# Mutating a minibinder against the sulfurtransferase TusD

The surface of the sulfurtransferase TusD covered by this binder had two parts: a β-strand at the end of the target chain and the face of a neighbouring helix. The 64-residue minibinder paired its second strand with the first of these and laid its two helices against the second. All structures and outcomes here came from computational prediction, and real binding may differ.

Target sequence: MSALKYCLLVTGPAYGTQQASSAYQFAQAVVGAGHHLVSIFFYREGVLNANQLTAPASDEFDLVRAWQQLAAEQAVTLNVCVAAALRRGITDQHEAEQLNLAAANLQPGFTLSGLGALAEATLTCDRMVQF

Starting binder: GLPPVLEYESDDASFRFYVDKKDDKKEPLEELREILKELVKKFGNYSIFSQIIDFLEEKLKELQ

Backbone model:
């Protein structure tokens, strides 16, 4: 079996639909099948997966922290569309300072990126899956 | 851009599968089927992956 490079695009929020939870389950299955999960790009409502201030109930799966753990364990790059994030109130320290915002709330393990990172992923990966 | 080789949409979920520029769709879909079977084993017949497998099997029949 030849290992393939997978990239994912996540457009759904962490909660409220099954889009992001399904993406996470699929990511684990791709790694379990012996493929390389290179990166995940969070776009549109998907940027909400990177909000550090997400506090699920104790009996709910903590998807935001699960993404961070996946990135650490599997060396997966977690790219978050910078424009979509800022528009939805998600920022890192650098952008917060540049825009005079009160605080930063990007979850550790995620990186703000431009759409150029998504374009590069679509050109270099063997398989792309959009959620 | 390239169209997806498999597209599934519902009120609560979305799934679009893209492959590189090869015209042969059968091998990538058979590969995907094996991944989805593992997901159905883990999460049961009522998961969204069970519904995606049903669409995938119809697509594979059309390619035969």
């Amino acid at each position: 079996m030849s290992a393939l490079k997978y990239c994912l695009l996540v457009t759904g929020p962490a909660y409220g639909t099954q889009q992001a939870s399904s993406a996470y389950q699929f990511a684990q299955a791709v790694v379990g099948a012996g493929h390389h999960l290179v990166s995940i790009f969070f776009y549109r409502e998907g940027v909400l997966n990177a909000n550090q201030l997400t506090a699920p109930a104790s009996d709910e799966f903590d998807l935001v922290r699960a993404w961070q753990q996946l990135a650490a364990e599997q060396a997966v790059t977690l790219n978050v569309c910078v424009a979509a994030a800022l528009r939805r109130g998600i920022t890192d320290q650098h952008e917060a300072e540049q825009l005079n915002l009160a605080a930063a709330n990007l979850q550790p393990g995620f990186t703000l990126s431009g759409l150029g990172a998504l374009a590069e992923a679509t050109l270099t990966c063997d398989r792309m899956v959009q959620f | 851009g390239l169209p997806p080789v498999l597209e599934y949409e519902s009120d609560d979920a979305s799934f679009r599968f893209y492959v590189d520029k090869k015209d042969d769709k059968k091998e990538p879909l058979e590969e995907l089927r094996e991944i989805l079977k593992e997901l159905v084993k883990k999460f049961g017949n009522y998961s969204i992956f069970s519904q995606i497998i049903d669409f995938l099997e119809e697509k594979l029949k059309e390619l035969q």

At the outset, binder Arg16, Tyr18 and Asp20 made backbone hydrogen bonds with target Gln130, Met128 and Asp126, while binder Phe15, Leu32, Ile35, Leu36, Leu39 and Phe49 surrounded target Phe26. Each step mutated the best binder so far, called the parent, and was judged against it.

## The paired strand and its flanking loops

For S14Y, R16K, D20R and F43N together, predicted binding was higher. Binder Asp20, in the loop after the strand, had sat near the like charge of target Asp126; arginine kept the backbone bond and plausibly relieved the repulsion. Tyr14 covered target Gln19 and Phe131, which serine had only grazed. Lys16 preserved the strand pairing, and Asn43 gave up phenylalanine's contact with target Gln25. The credit could not be divided, and all four mutations entered the parent.

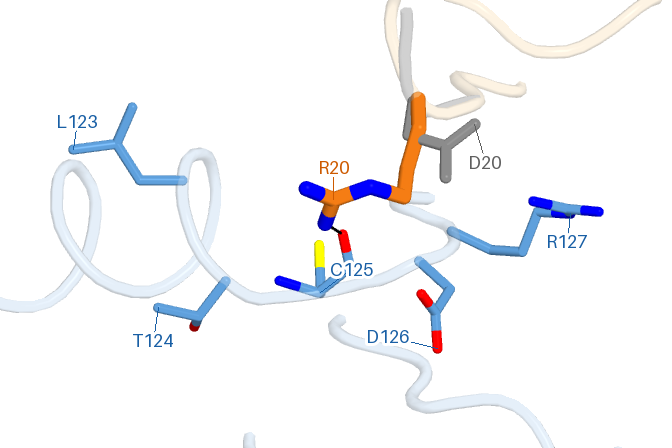
D20R beside target Asp126 and Arg127, with the old side chain gray, the new one orange and target residues blue. These views use one predicted model apiece and draw its polar contacts as dashes; the text counts only contacts that most of the models share.

The model suggested that Y18V, V19Y, Y46S and F49L left affinity far lower than before. No reliable pose emerged. In the parent, binder Tyr18 and Val19 had rested on target Met128 and Arg127, and Phe49, in the second helix, on Ser22, Phe26 and Phe131; Tyr46 had no lasting contact. Disturbing strand and helix at once may have undermined both halves of the interface.

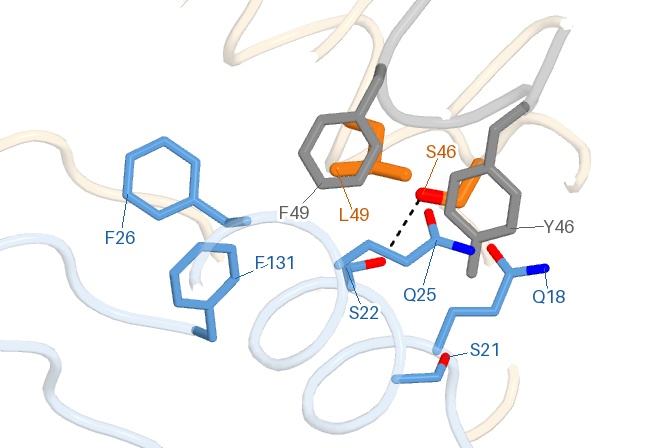
F49L and Y46S with target Ser22, Gln25, Phe26 and Phe131.

The D12Y, V19A and S50Q variant was expected to keep about the parent's affinity, and was not adopted. Tyr12, in the loop before the strand, lost aspartate's hydrogen bonds to target Gln18, which therefore seemed dispensable. Ala19 still reached target Arg127, and neither serine nor glutamine at binder position 50 engaged the target.

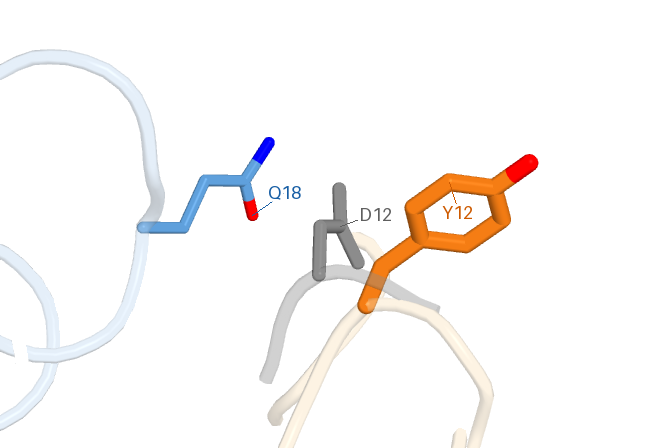
D12Y with target Gln18.

D12Y, V19A and L36S, applied to the same parent, yielded a far looser predicted binder. The first two behaved as in the previous step, which pointed to L36S. Leu36, in the binder's first helix, had lain against target Phe26, whereas the small, polar serine made no lasting contact. Binder Ile35 and Ile48 also slipped off target Ala29 and Ser22, so the leucine may have supported the helices themselves.

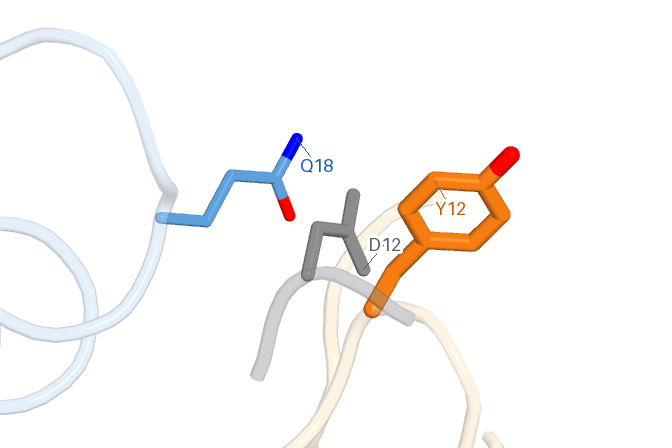
D12Y shown near target Gln18.

## Aromatic side chains of the strand and helices

For Y18F, E31Y, I48E and F49A, predicted binding was much lower, and the complex could not be modelled with confidence. Tyrosine could not replace the salt bridge from binder Glu31, in the first helix, to target Arg127. The second helix traded two hydrophobic residues that had met target Ser22 for a charge and a methyl group, and the strand lost the hydroxyl of Tyr18. Any of these could have contributed.

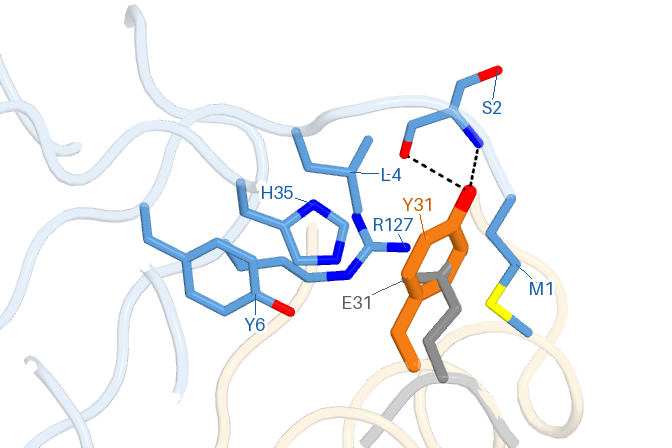
E31Y with target Leu4, Tyr6, His35 and Arg127.

According to the model, the strand mutations Y14H, F17Y and Y18L left affinity far below the parent's. Binder His14 retained target Gln19 but lost Phe131, and Asp12 loosened its hold on target Gln18. Leu18 kept its pairing with target Met128, and Tyr17 even added a hydrogen bond to target Arg127. Reduced aromatic cover was a possible cause, although the contacts hardly explained so large a fall.

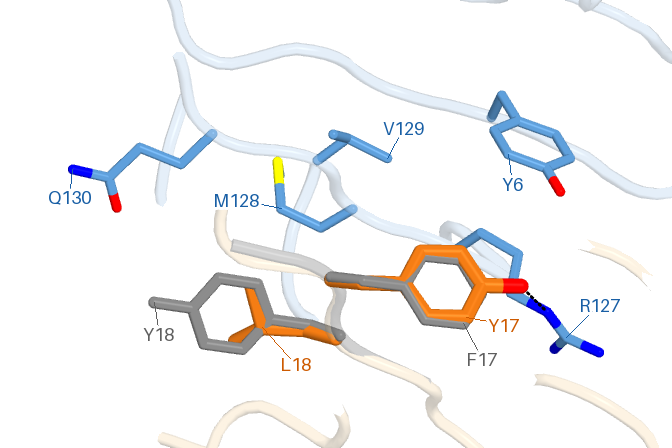
F17Y and Y18L with target Arg127, Met128, Val129 and Gln130.

The D11G, F15I, L39V and Y46S variant was predicted to bind about as well as the parent, which was retained. On the strand, Ile15 held target Val129 and Phe131 but no longer reached Phe26. In the first helix, the shorter Val39 kept target Gln25 and Phe26 and lost Ala29. Binder loop positions 11 and 46 stayed off the target. Modestly smaller hydrophobic residues thus appeared tolerable at 15 and 39.

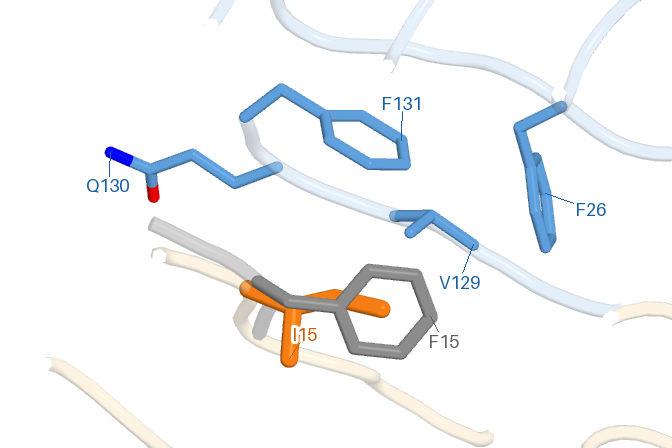
F15I with target Phe26, Val129 and Phe131.

Y14I, F15G and I48V gave a far looser predicted binder, with no dependable pose. Binder Tyr14 and Phe15 had both covered target Phe131, and Ile48 had touched target Ser22. Unlike isoleucine, glycine at 15 offered no side chain and is a poor strand former, making it a likely, though unproven, cause.

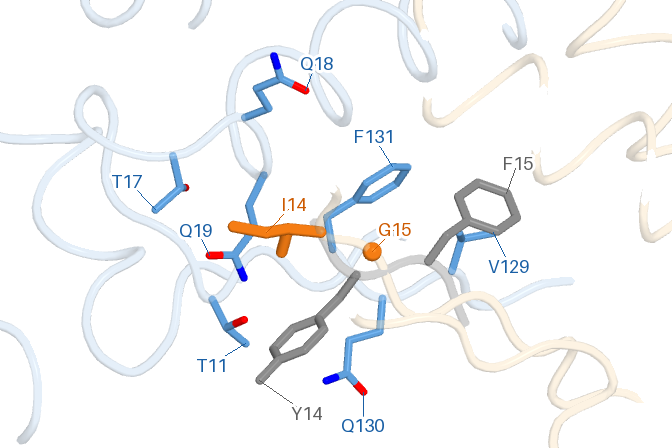
Y14I and F15G with target Gln19, Val129 and Phe131.

For F15I, V19A and N45P, computed binding was higher, and this variant became the parent. Binder Ile15 again held target Val129 and Phe131 without Phe26, and Ala19 kept target Arg127. Binder Ile35 gained target Tyr6 and Phe49 regained Gln25, while Leu36 drew away from target Phe26 and Asp12 from Gln18. Pro45, like the asparagine before it, stayed off the target but may have stiffened the loop between the helices. The other two mutations had already appeared in neutral combinations, yet proline's role was not isolated.

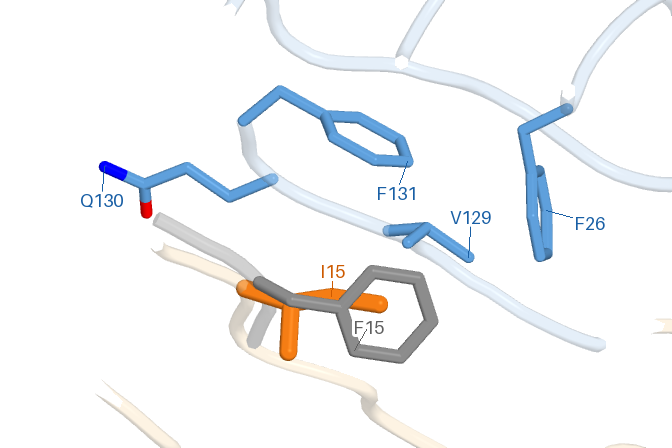
F15I beside target Phe26, Val129, Gln130 and Phe131.

## The helical face and the loop at target Asp126

The model indicated that F17L, D23E, L39N and F49W left affinity much lower than before. On the strand, Leu17 kept target Arg127 but lost Val129, and in the following loop Glu23 dropped the salt bridge that Asp23 had made with target Arg127. The polar Asn39 abandoned target Gln25 and Phe26, touching only Ala29. Trp49 added contact with target Phe26 and a hydrogen bond to Gln25, apparently without compensating.

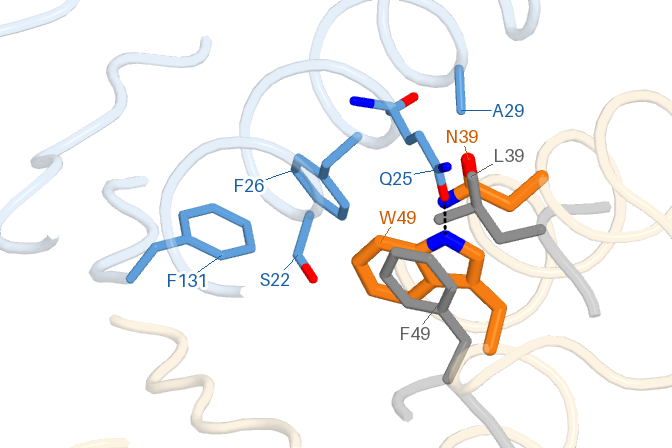
F49W and L39N with target Ser22, Gln25, Phe26 and Ala29.

The R20M and N43D variant was expected to lose a great deal of affinity. In this parent, binder Arg20 formed a salt bridge with target Asp126, and Asn43, in the first helix, hydrogen-bonded to target Gln25. Met20 spread over target Thr122 and Cys125 through Met128 but had no charge to offer, while Asp43 only brushed target Gln25. The lost polar interactions probably outweighed the broader packing.

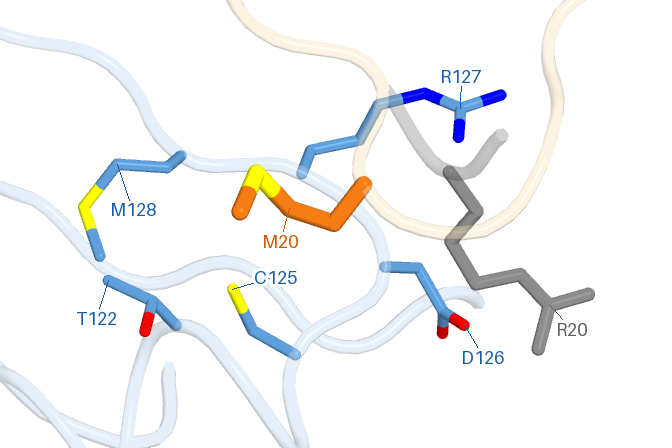
R20M with target Thr122, Cys125, Asp126, Arg127 and Met128.

R20L and P28L likewise produced a far looser binder in the model. Leu20 packed much as methionine had, again without the salt bridge. Leu28, in the first helix, touched target Arg127 as proline had, but binder Phe17 and Ala19 lost that arginine and Ile15 lost target Val129. Forfeited charge, crowding of the strand, or both could have been responsible.

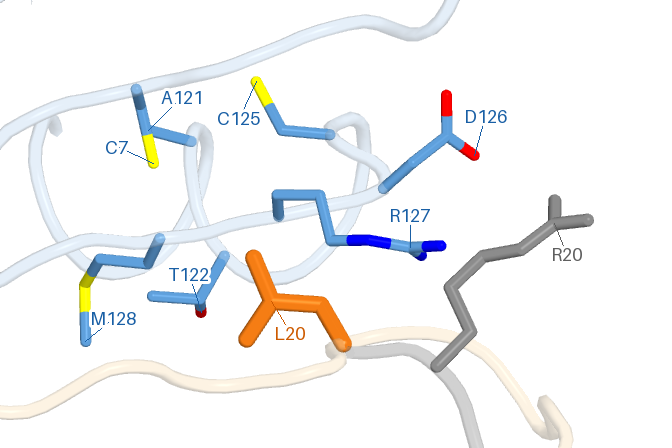
R20L with target Thr122, Cys125, Asp126 and Met128.

For I15L and E31M, predicted binding was lower. Binder Leu15 met target Val129 and Phe131 just as isoleucine had. Met31 exchanged glutamate's salt bridge with target Arg127 for packing against target Met1 and Leu4. That exchange was the more visible explanation, although leucine also favors strands less than isoleucine does.

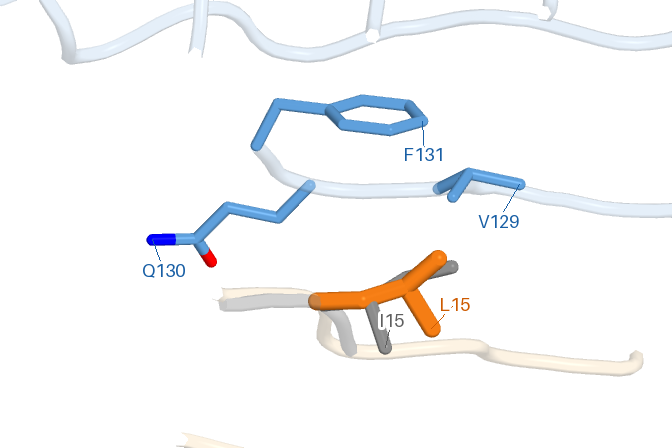
I15L with target Val129, Gln130 and Phe131.

The model suggested that R20D and I35L left affinity far lower. Binder Leu35, in the first helix, added target Ala29 and Val30 to isoleucine's contacts with Tyr6 and Phe26. Asp20 made a backbone bond to target Asp126 but replaced the salt bridge with neighbouring negative charges. This reversal was the likelier cause, consistent with the earlier steps at that position.

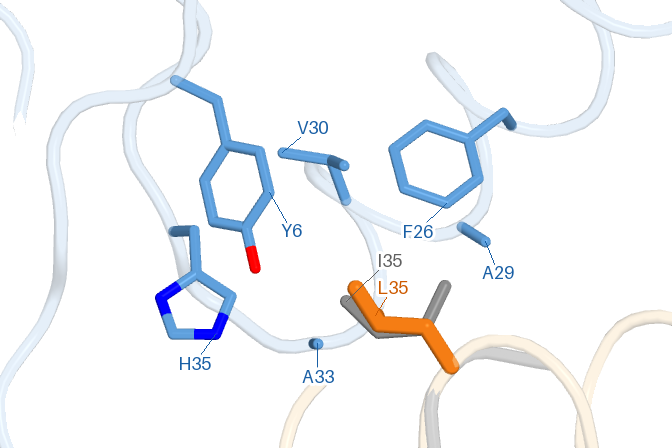
I35L with target Tyr6, Phe26, Ala29 and Val30.

## Around target Arg127 and Met128

The Y18N and A19E variant was predicted to lose much of the parent's affinity. The binder shifted and its strand slipped register: Asn18 paired with target Asp126 instead of Met128, and Lys16 with Met128 instead of Gln130. Binder Ile15 left target Phe131, and Glu19, despite its complementary charge, lost alanine's contact with target Arg127. The original side chains may have helped to set the strand's alignment.

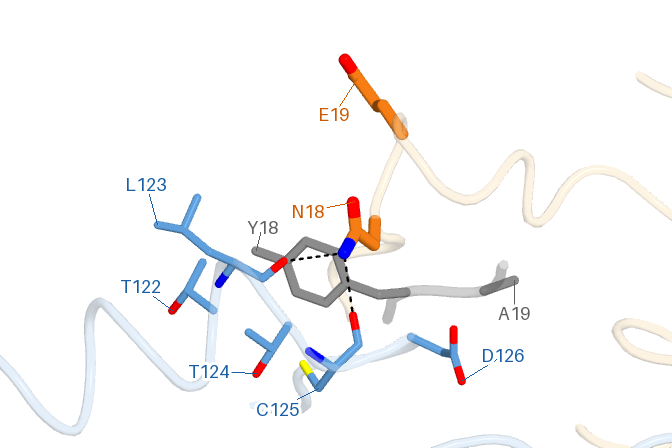
Y18N and A19E with target Thr122 through Asp126, the old binder laid onto the new pose.

A19L, R20K and F49H yielded a far looser predicted binder that could not be placed reliably. Binder Ala19 had rested on target Arg127, Arg20 on Asp126, and Phe49 on Ser22 and Gln25. Lysine preserved the charge, so extra bulk at 19 or the more polar ring at 49 seemed more suspect, though no pose was available to check.

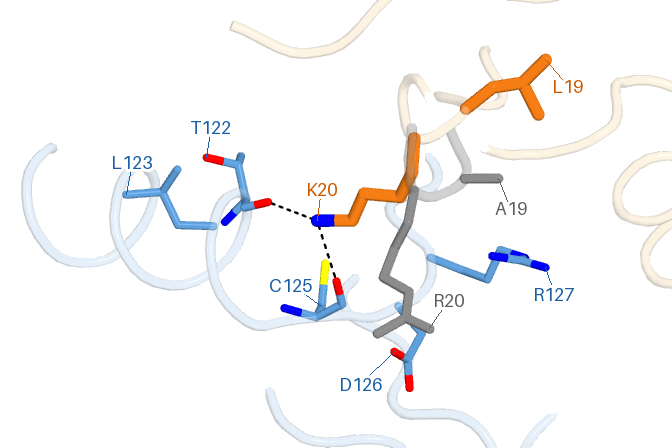
R20K and A19L with target Cys125, Asp126 and Arg127.

For A19T, R20K, I35T and I48A, computed binding was lower. Binder Thr19 stayed on target Arg127. Lys20 touched target Asp126 and hydrogen-bonded to the backbone of Leu123, but formed no salt bridge, suggesting that positive charge alone did not reproduce arginine's geometry. In the helices, Thr35 kept target Phe26 but lost Tyr6, and Ala48 moved from target Ser22 to Gln18.

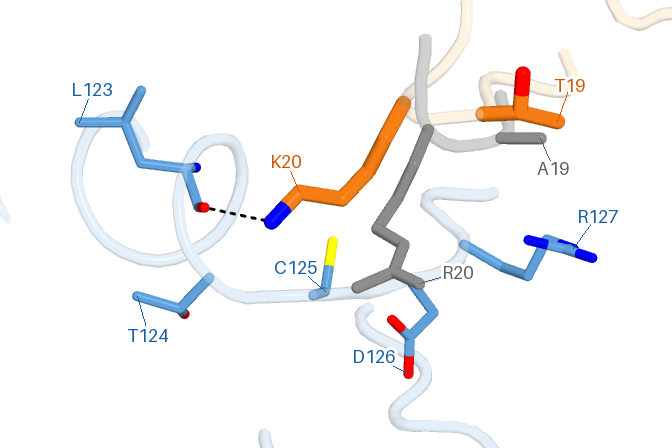
R20K and A19T with target Leu123, Asp126 and Arg127.

In the model, K16L, Y18L, E31D and L32Y left affinity far lower than before. Both leucines maintained the strand pairing, Tyr32 stayed on target Phe26, and Asp31 kept the salt bridge to target Arg127 while reaching Leu4 and Tyr6. The losses lay elsewhere: binder Arg20 gave up its salt bridge to target Asp126, Ile15 left target Val129, and Pro28 left target Arg127. Conserving local contacts apparently did not guarantee the overall fit.

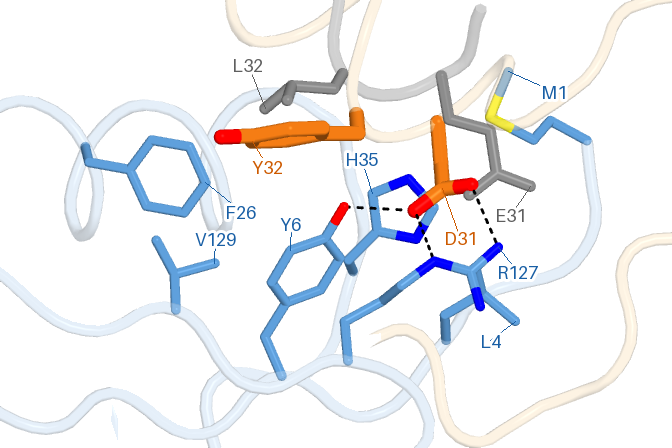
E31D and L32Y with target Leu4, Tyr6, Phe26 and Arg127.

The D12Y and P28A variant was expected to gain affinity, and both mutations were kept. Binder Tyr12 only skimmed target Gln18, like the aspartate in this parent, and Ala28 had less contact with target Arg127 than proline. Elsewhere, binder Leu2 reached target Thr122, Tyr18 hydrogen-bonded to target Gln130, and Arg20 regained its backbone bond with target Asp126. A smaller residue at 28 may have let the strand settle, but neither mutation was tested alone.

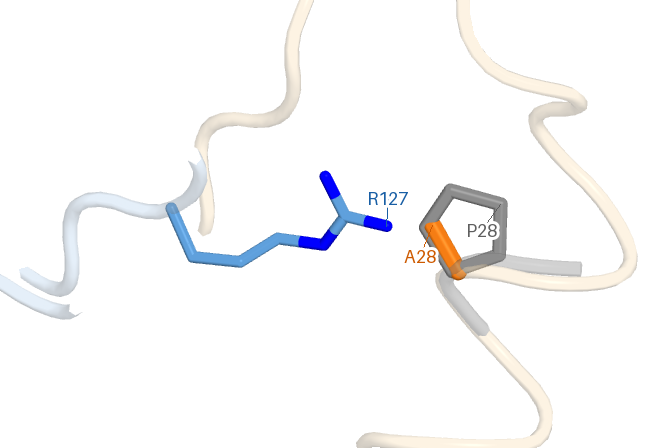
P28A with target Arg127.

## The assembled interface

That variant was the best overall. It carried D12Y, S14Y, F15I, R16K, V19A, D20R, P28A, F43N and N45P, had a confidently modelled interface, and was predicted to bind far better than the starting design.

Final binder: GLPPVLEYESDYAYIKFYARKKDDKKEALEELREILKELVKKNGPYSIFSQIIDFLEEKLKELQ

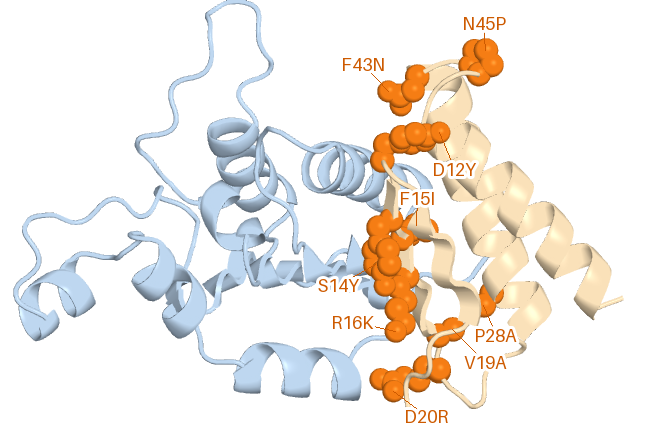
The whole final complex, with the target pale blue, the binder pale orange and side chains that differ from the start as orange spheres.

## What TusD wants from a binder

The predictions favored a strand held in register, with binder positions 16, 18 and 20 paired to target Gln130, Met128 and Asp126. Along it they favored tyrosine at 14 and a hydrophobic residue such as isoleucine at 15 over target Phe131, phenylalanine at 17 against Val129, tyrosine at 18 over Met128, and alanine or valine at 19. Charges were best matched by binder Arg20 facing target Asp126, and by binder Asp23 and Glu31 flanking target Arg127.

On the target's helix, the model favored hydrophobic binder residues at 32, 35, 36 and 39 around Phe26, with binder Phe49 against target Ser22 and Gln25, and Asn43 hydrogen-bonded to that glutamine.

It disfavored acidic or hydrophobic residues at binder position 20, glycine at 15, bulk at 19 and polar residues in the hydrophobic cluster, most clearly at 36. Every variant that replaced binder Tyr18 or Phe49 fared far worse, though always alongside other mutations. Broader packing did not rescue predicted affinity in variants that gave up a salt bridge.